Antibody side chains at a ubiquitin surface

The target is ubiquitin from Sulfolobaceae, a family of archaea, and the sequence used may be a single domain of the protein. The site lies mostly on its strands and their neighbouring loops, and the binder is an antibody Fv.

Target: MVKVILRGPLSNTFGQSIFLINDDNLISVLKNFDKFGLIIDQGKVKPGYIVLVNGKDSRLLDTVTLGDSDVVEIIPINHGG

Starting design: VH: QVQLQQSGPRLVRPSQTLSLTCAISGDSVSSTGLAWSWIRQSPSRGLEWLGRTYYYFQWFNEYAVSVKSRITVNPDTSRNQFTLQLNSVTPEDTALYYCARGGVFYPPIDFDYWGQGTLVTVSS VL: QSALTQPASVSGSPGQSITISCTGTSSEIASLDDVTWYQQHPDKAPKVLLYYVDKRASGVSSRFSGSKSGNTASLTISGLQAEDQADYHCSSDGIQDLFVFGGGTKLTVL

Nothing here was measured: both the structures and the effects on binding are computed predictions. Numbering runs sequentially along each chain and follows no antibody scheme. Binder residues are labelled heavy-chain or light-chain, and unlabelled residues belong to the target.

In the starting model, the heavy-chain loops CDR-H2 and CDR-H3 cover a hydrophobic patch that includes I50, L52, V71, I75 and I77, with the positively charged R7 alongside. The light-chain loops CDR-L1 and CDR-L3 meet K3 and the stretch from Q16 to I18. Each trial alters the best design so far, called the current lead, and is compared with it.

Trial 1 makes light-chain G94→S in CDR-L3, where the glycine only grazes I18. Given this change, the variant is expected to surpass the starting design in binding, and it becomes the current lead. Serine touches I18 just as lightly, so contacts do not explain the gain. It may help by making the loop less flexible.

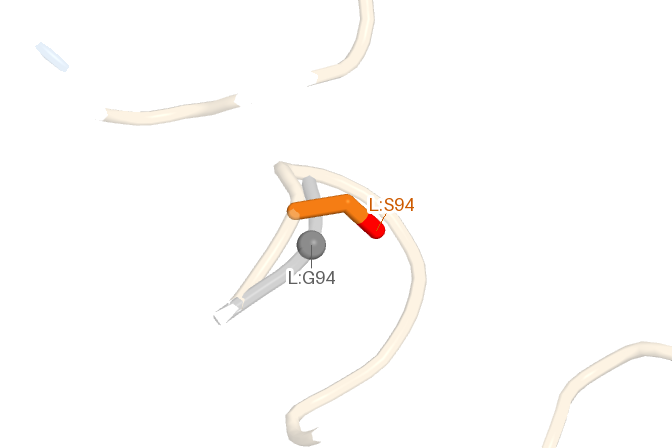
Light-chain G94→S, with the old side chain gray and the new one orange; target residues are blue in close-ups, but none is near enough to appear here. Each close-up shows one of several predicted models, with close polar atoms joined by dashes; the text counts only contacts that most of the models share.

Trial 2 makes light-chain A30→G in CDR-L1, removing a methyl group that rests against I18 and L20. Put simply, the binder is predicted to stick about as tightly as before, and the current lead stays. Glycine keeps only a faint contact with L20, while heavy-chain F105 gains one with E73. The methyl group seems to contribute little.

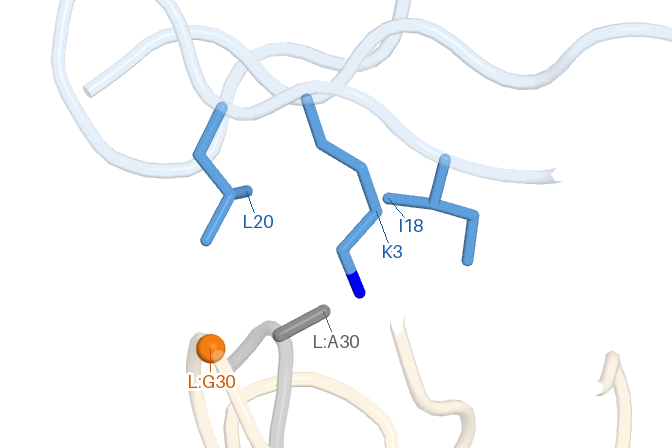
Light-chain A30→G beside target K3, I18 and L20.

Trial 3 combines heavy-chain Y106→G + light-chain S94→D. The CDR-H3 tyrosine lies against N54 and V71, and the serine brushes I18. Checked by computation, the pair looks like a downgrade and is dropped. Glycine scarcely reaches G55 and E73, and aspartate remains at the fringe of I18. Losing the aromatic ring is a plausible cause, but the two changes are not tested separately.

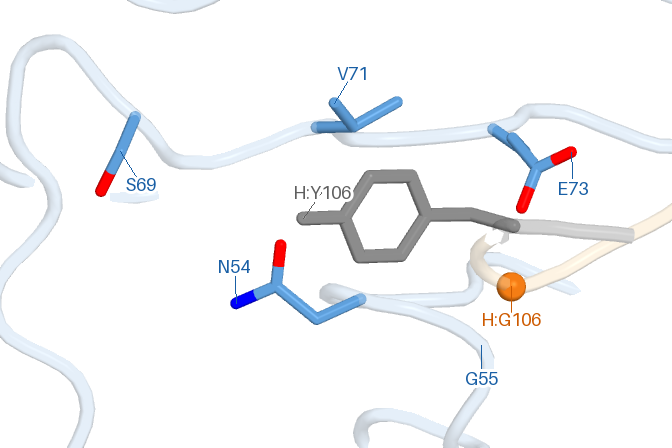
Heavy-chain Y106→G with target N54, G55, V71 and E73.

Trial 4 pairs heavy-chain F105→H + light-chain L98→S. The CDR-H3 phenylalanine sits on L52, while the CDR-L3 leucine lightly touches I5, R7 and S17. The pair is a large predicted loss for binding and is discarded. Neither new residue holds a lasting contact with the target. Heavy-chain Q58 gains packing against N78, but heavy-chain Y56 loses I50, light-chain A30 loses I18, and light-chain Q96 loses its hydrogen bond to S17. Replacing two hydrophobic side chains with polar ones appears to unsettle the wider interface, though the share of each is unknown.

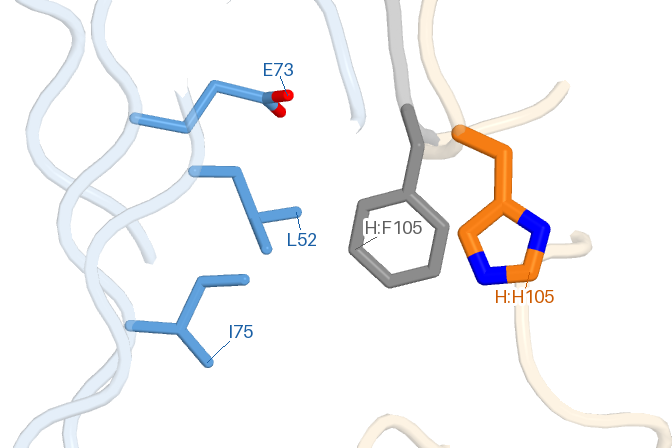
Heavy-chain F105→H with target L52, E73 and I75.

For trial 5, consider heavy-chain Y54→E in CDR-H2, where the tyrosine just reaches R7 and G8. Predicted affinity is sharply lowered relative to the current lead, so tyrosine stays. The new glutamate and heavy-chain E62 both form salt bridges with R7, and heavy-chain K68 gains a hydrogen bond to N12. However, the backbone of heavy-chain V104 loses its hydrogen bond to R7, heavy-chain F105 leaves L52, and light-chain A30 leaves I18. The new charge pairs probably cost more in displaced contacts than they return.

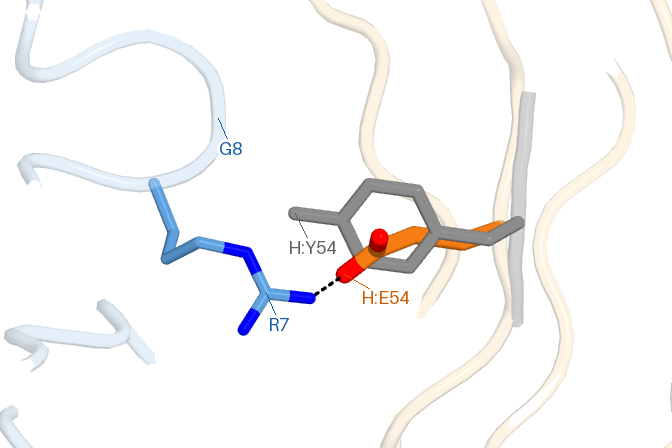
Heavy-chain Y54→E beside target R7 and G8.

Trial 6 makes light-chain L98→D, replacing the leucine that skirts I5, R7 and S17. With this change, the variant is expected to fall short of the current lead in binding, and it is set aside. Aspartate forms a salt bridge with R7 and heavy-chain K68 bonds to N12, while light-chain A30 loses I18. The bridge may not repay the cost of stripping water from a charged group.

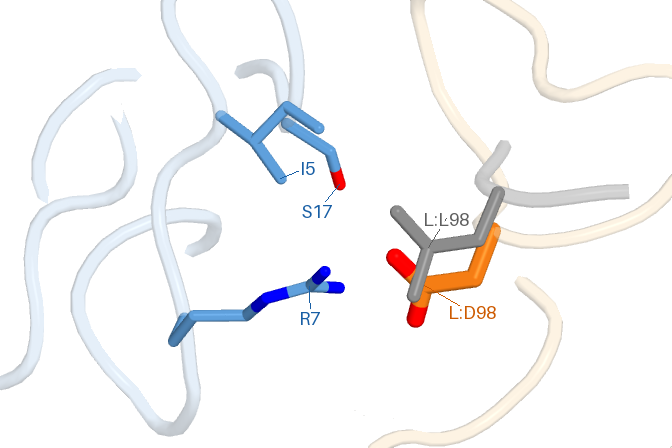
Light-chain L98→D with target I5, R7 and S17.

Trial 7 makes light-chain I95→L, at a CDR-L3 position whose backbone hydrogen-bonds to the backbone of S17 and I18. In short, the binder is predicted to stick more tightly, and the change is carried forward. Leucine preserves those bonds and adds packing against I18, while light-chain Q96 settles against Q16. Moving the side chain's branch one carbon outward probably improves the fit.

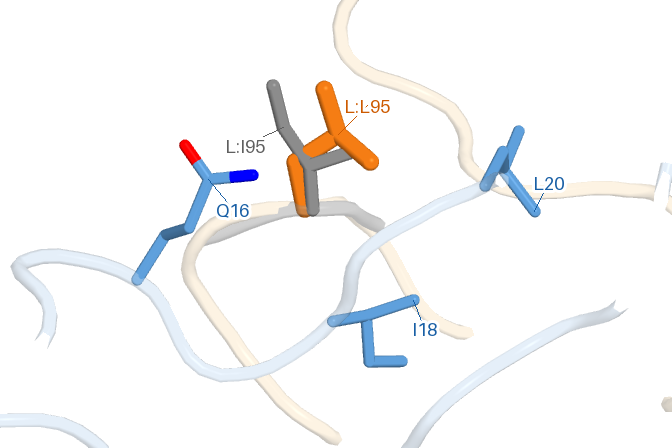
Light-chain I95→L with target Q16, I18 and L20.

Trial 8 combines heavy-chain Y106→G + light-chain S94→G, removing the ring that covers N54 and V71 and the serine near I18. In the computed comparison this looks like a major downgrade, and neither change is kept. Heavy-chain G106 bonds to E73 through its backbone, and light-chain G94 grazes I18. R7 gains a salt bridge with heavy-chain E62 but loses its bond to heavy-chain V104. Both changes may contribute, since one removes packing and the other reverses an earlier gain.

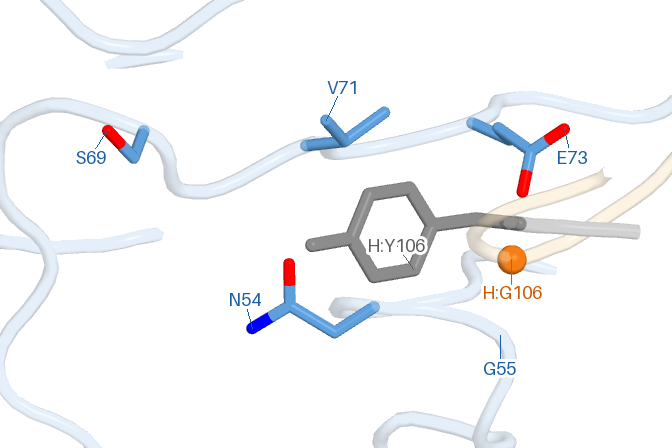
Heavy-chain Y106→G among target N54, G55, S69, V71 and E73.

Trial 9 makes heavy-chain F57→L + heavy-chain V104→A. The CDR-H2 phenylalanine leans on I50, and the CDR-H3 valine hydrogen-bonds to R7 through its backbone. The pair is a predicted gain for binding, and both changes enter the current lead. Leucine rests on I77, alanine keeps the backbone bond, and heavy-chain F105 now lies against R7. The smaller side chains may let the loops seat better, but neither can be credited alone.

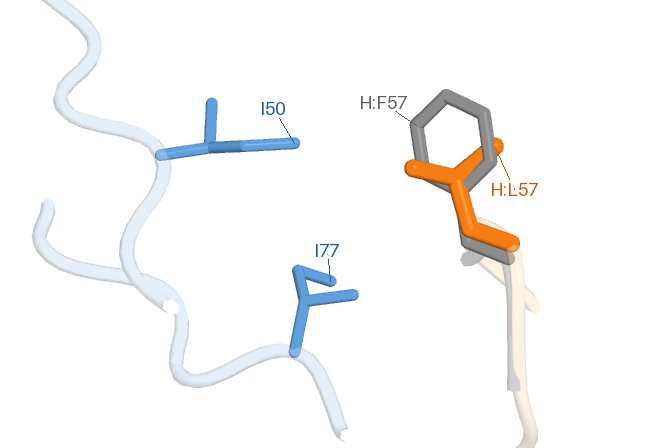
Heavy-chain F57→L with target I50 and I77.

In trial 10, consider heavy-chain Y106→W. The tyrosine contacts N54 and V71, and its backbone bonds to E73. Modelled affinity is neither clearly raised nor lowered, so the current lead stands. Tryptophan makes the same contacts, and light-chain D34 gains a salt bridge with K3. Either aromatic ring seems sufficient to cover this patch.

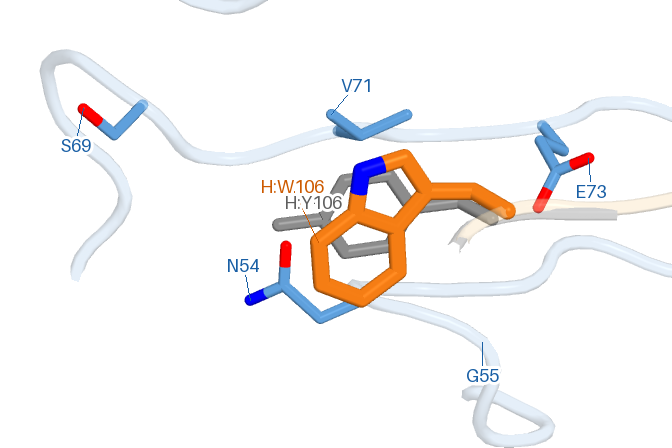
Heavy-chain Y106→W with target N54, V71 and E73.

Trial 11 applies light-chain A30→G to the updated lead, in which the alanine touches I18. Predicted target engagement is comparable to that of the current lead, and alanine stays. Glycine again only skims L20, supporting the inference that this small contact is dispensable.

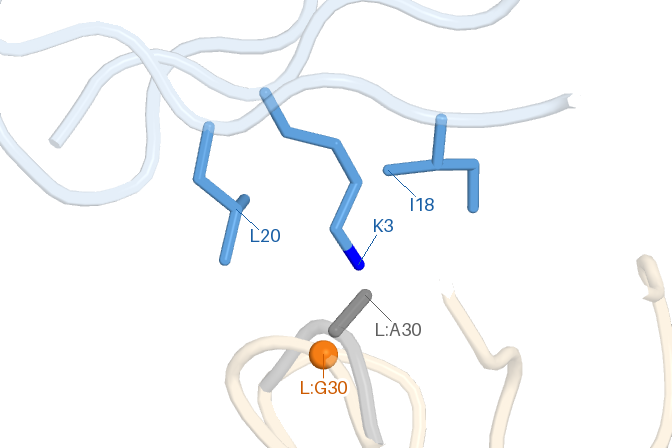
Light-chain A30→G near target K3, I18 and L20.

Trial 12 makes light-chain A30→Y, enlarging the same residue next to I18. Given the tyrosine, the variant is expected to bind less well than the current lead, and it is dropped. The new side chain hydrogen-bonds to K3 and lies against K3, I18 and L20. These added contacts do not explain the loss, although the ring might crowd the site or disturb how K3 meets the rest of the light chain.

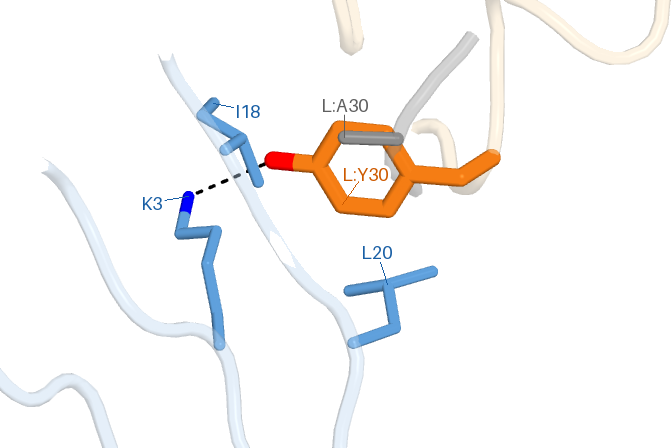
Light-chain A30→Y with target K3, I18 and L20.

Trial 13 returns to heavy-chain Y54→E, with the tyrosine still at the margin of R7 and G8. Put simply, the binder is predicted to stick far less tightly, and the change is rejected. Glutamate again pairs with R7, while heavy-chain A104 loses its backbone bond to R7 and heavy-chain F105 loses both R7 and L52. The repeated pattern suggests that tyrosine helps keep CDR-H3 seated, or that glutamate draws R7 out of position.

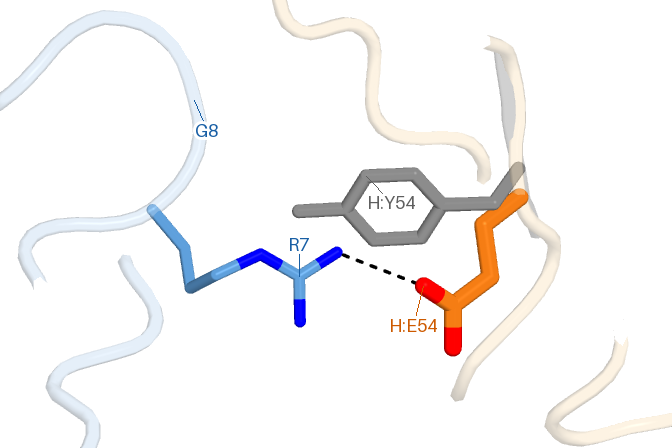
Heavy-chain Y54→E with target R7 and G8.

Trial 14 makes light-chain D34→E in CDR-L1, where the aspartate only just reaches K3. Checked by computation, this looks like a wash, and the current lead is unchanged. The longer glutamate forms a salt bridge with K3. Because light-chain D93 already pairs with that lysine, a second acidic partner may add little.

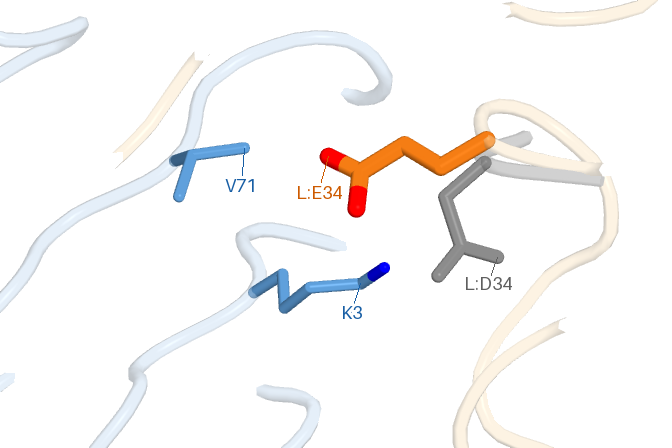
Light-chain D34→E with target K3 and V71.

Trial 15 combines heavy-chain Y106→N + light-chain L95→W. The tyrosine covers N54 and V71 and bonds to E73, while the leucine rests on I18 and pairs with the backbone of S17 and I18. The combination is a large predicted loss for binding and is not kept. Both positions retain their backbone bonds. Asparagine holds V71 but gives up N54, tryptophan spreads over I18, F19 and L20, and light-chain Q96 gains a bond to the G15 backbone. The missing tyrosine ring, the bulky tryptophan or both could be responsible.

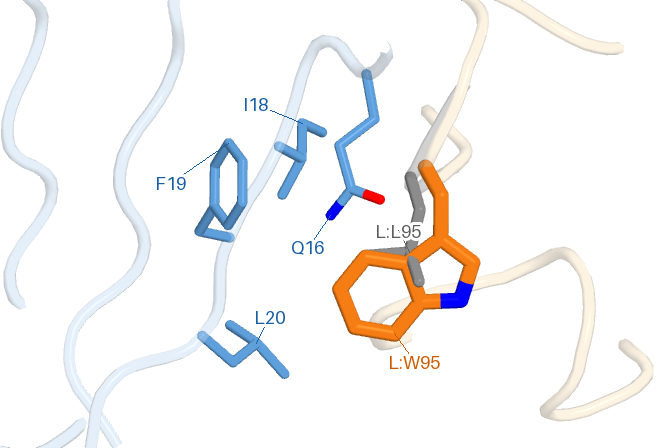
Light-chain L95→W with target Q16, I18, F19 and L20.

For trial 16, consider heavy-chain F60→Y. This CDR-H2 ring spans G8, P9, I75, P76 and I77. Computed affinity is about level with the current lead, so phenylalanine stays. Tyrosine keeps G8, I75 and P76 and hydrogen-bonds to the P76 backbone, but no longer rests on P9 or I77. The new bond and the lost packing may roughly cancel.

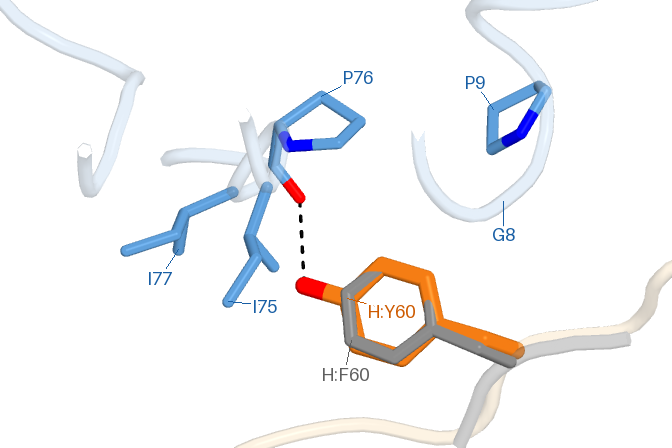
Heavy-chain F60→Y with target G8, P9, I75, P76 and I77.

Trial 17 makes light-chain D93→F in CDR-L3, where the aspartate forms a salt bridge with K3 and contacts I18. Predicted target engagement is greatly reduced relative to the current lead, and aspartate is retained. Phenylalanine still touches I18 but cannot pair with the lysine. Light-chain D34 takes up a bridge to K3 without rescuing the variant, which suggests that the placement of the charge matters, though the ring's bulk may also hurt.

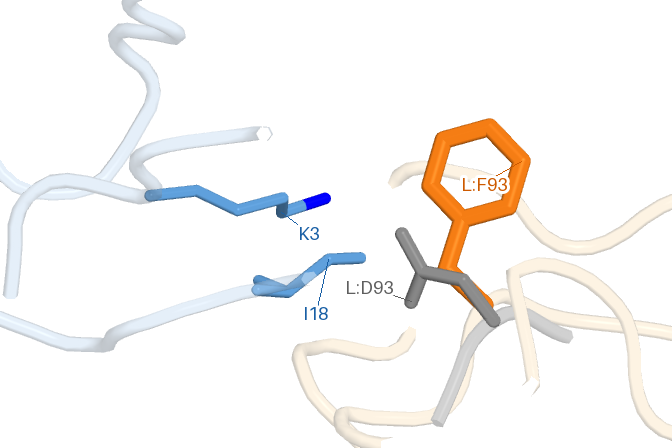
Light-chain D93→F with target K3 and I18.

Trial 18 makes heavy-chain L34→Y + heavy-chain P108→S, in CDR-H1 and CDR-H3 respectively. Neither original residue touches the target consistently. Given both changes, the variant is expected to surpass the current lead in binding, and it takes over. The new residues make no lasting target contact either, so contacts cannot account for the gain. An indirect effect on loop shape is possible, from either change or both.

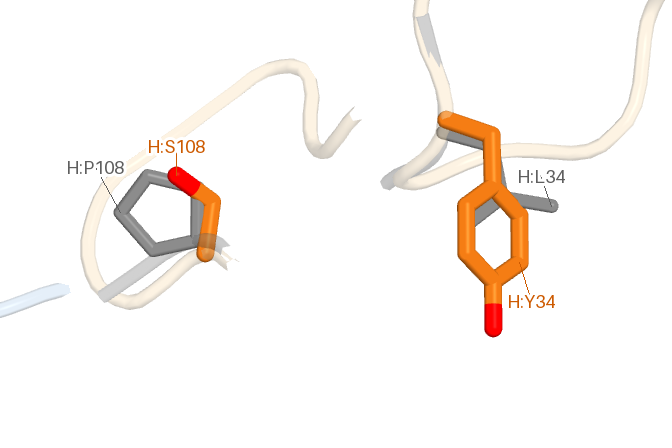
Heavy-chain L34→Y + heavy-chain P108→S, with no target residue near enough to be drawn.

The best design overall carries light-chain G94→S + I95→L and heavy-chain L34→Y + F57→L + V104→A + P108→S. It is predicted to bind far better than the starting design, and its interface is modelled with confidence.

Final design: VH: QVQLQQSGPRLVRPSQTLSLTCAISGDSVSSTGYAWSWIRQSPSRGLEWLGRTYYYLQWFNEYAVSVKSRITVNPDTSRNQFTLQLNSVTPEDTALYYCARGGAFYPSIDFDYWGQGTLVTVSS VL: QSALTQPASVSGSPGQSITISCTGTSSEIASLDDVTWYQQHPDKAPKVLLYYVDKRASGVSSRFSGSKSGNTASLTISGLQAEDQADYHCSSDSLQDLFVFGGGTKLTVL

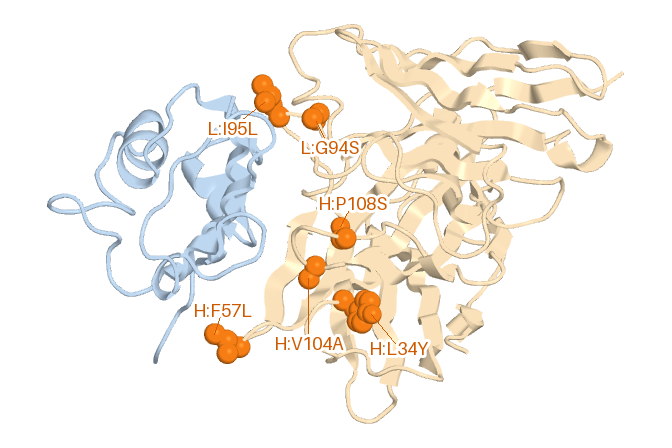
The final complex, with the target pale blue, the binder pale orange and the side chains that differ from the start shown as orange spheres.

On the heavy-chain side, the predictions favor aromatic and hydrophobic cover for the target's strands. Heavy-chain Y56, L57 and F60 together cover I50 and I75 to I77, heavy-chain F105 lies across R7, L52, E73 and I75, and heavy-chain Y106 covers N54 and V71. Swapping one aromatic ring for another is tolerated at heavy-chain 60 and 106. Every variant with a small or more polar residue at heavy-chain 105 or 106 fares worse, although each also carries a second change.

On the light-chain side, the predictions favor aspartate at light-chain 93 to pair with K3, serine over glycine at light-chain 94, and leucine at light-chain 95, where the backbone pairs with S17 and I18. Light-chain 30 is best kept small. R7 appears best met by the backbone of heavy-chain 104 and the ring of heavy-chain F105. Acids at heavy-chain 54 or light-chain 98 are changes to avoid: each forms a salt bridge with R7, yet other contacts are lost and predicted binding weakens.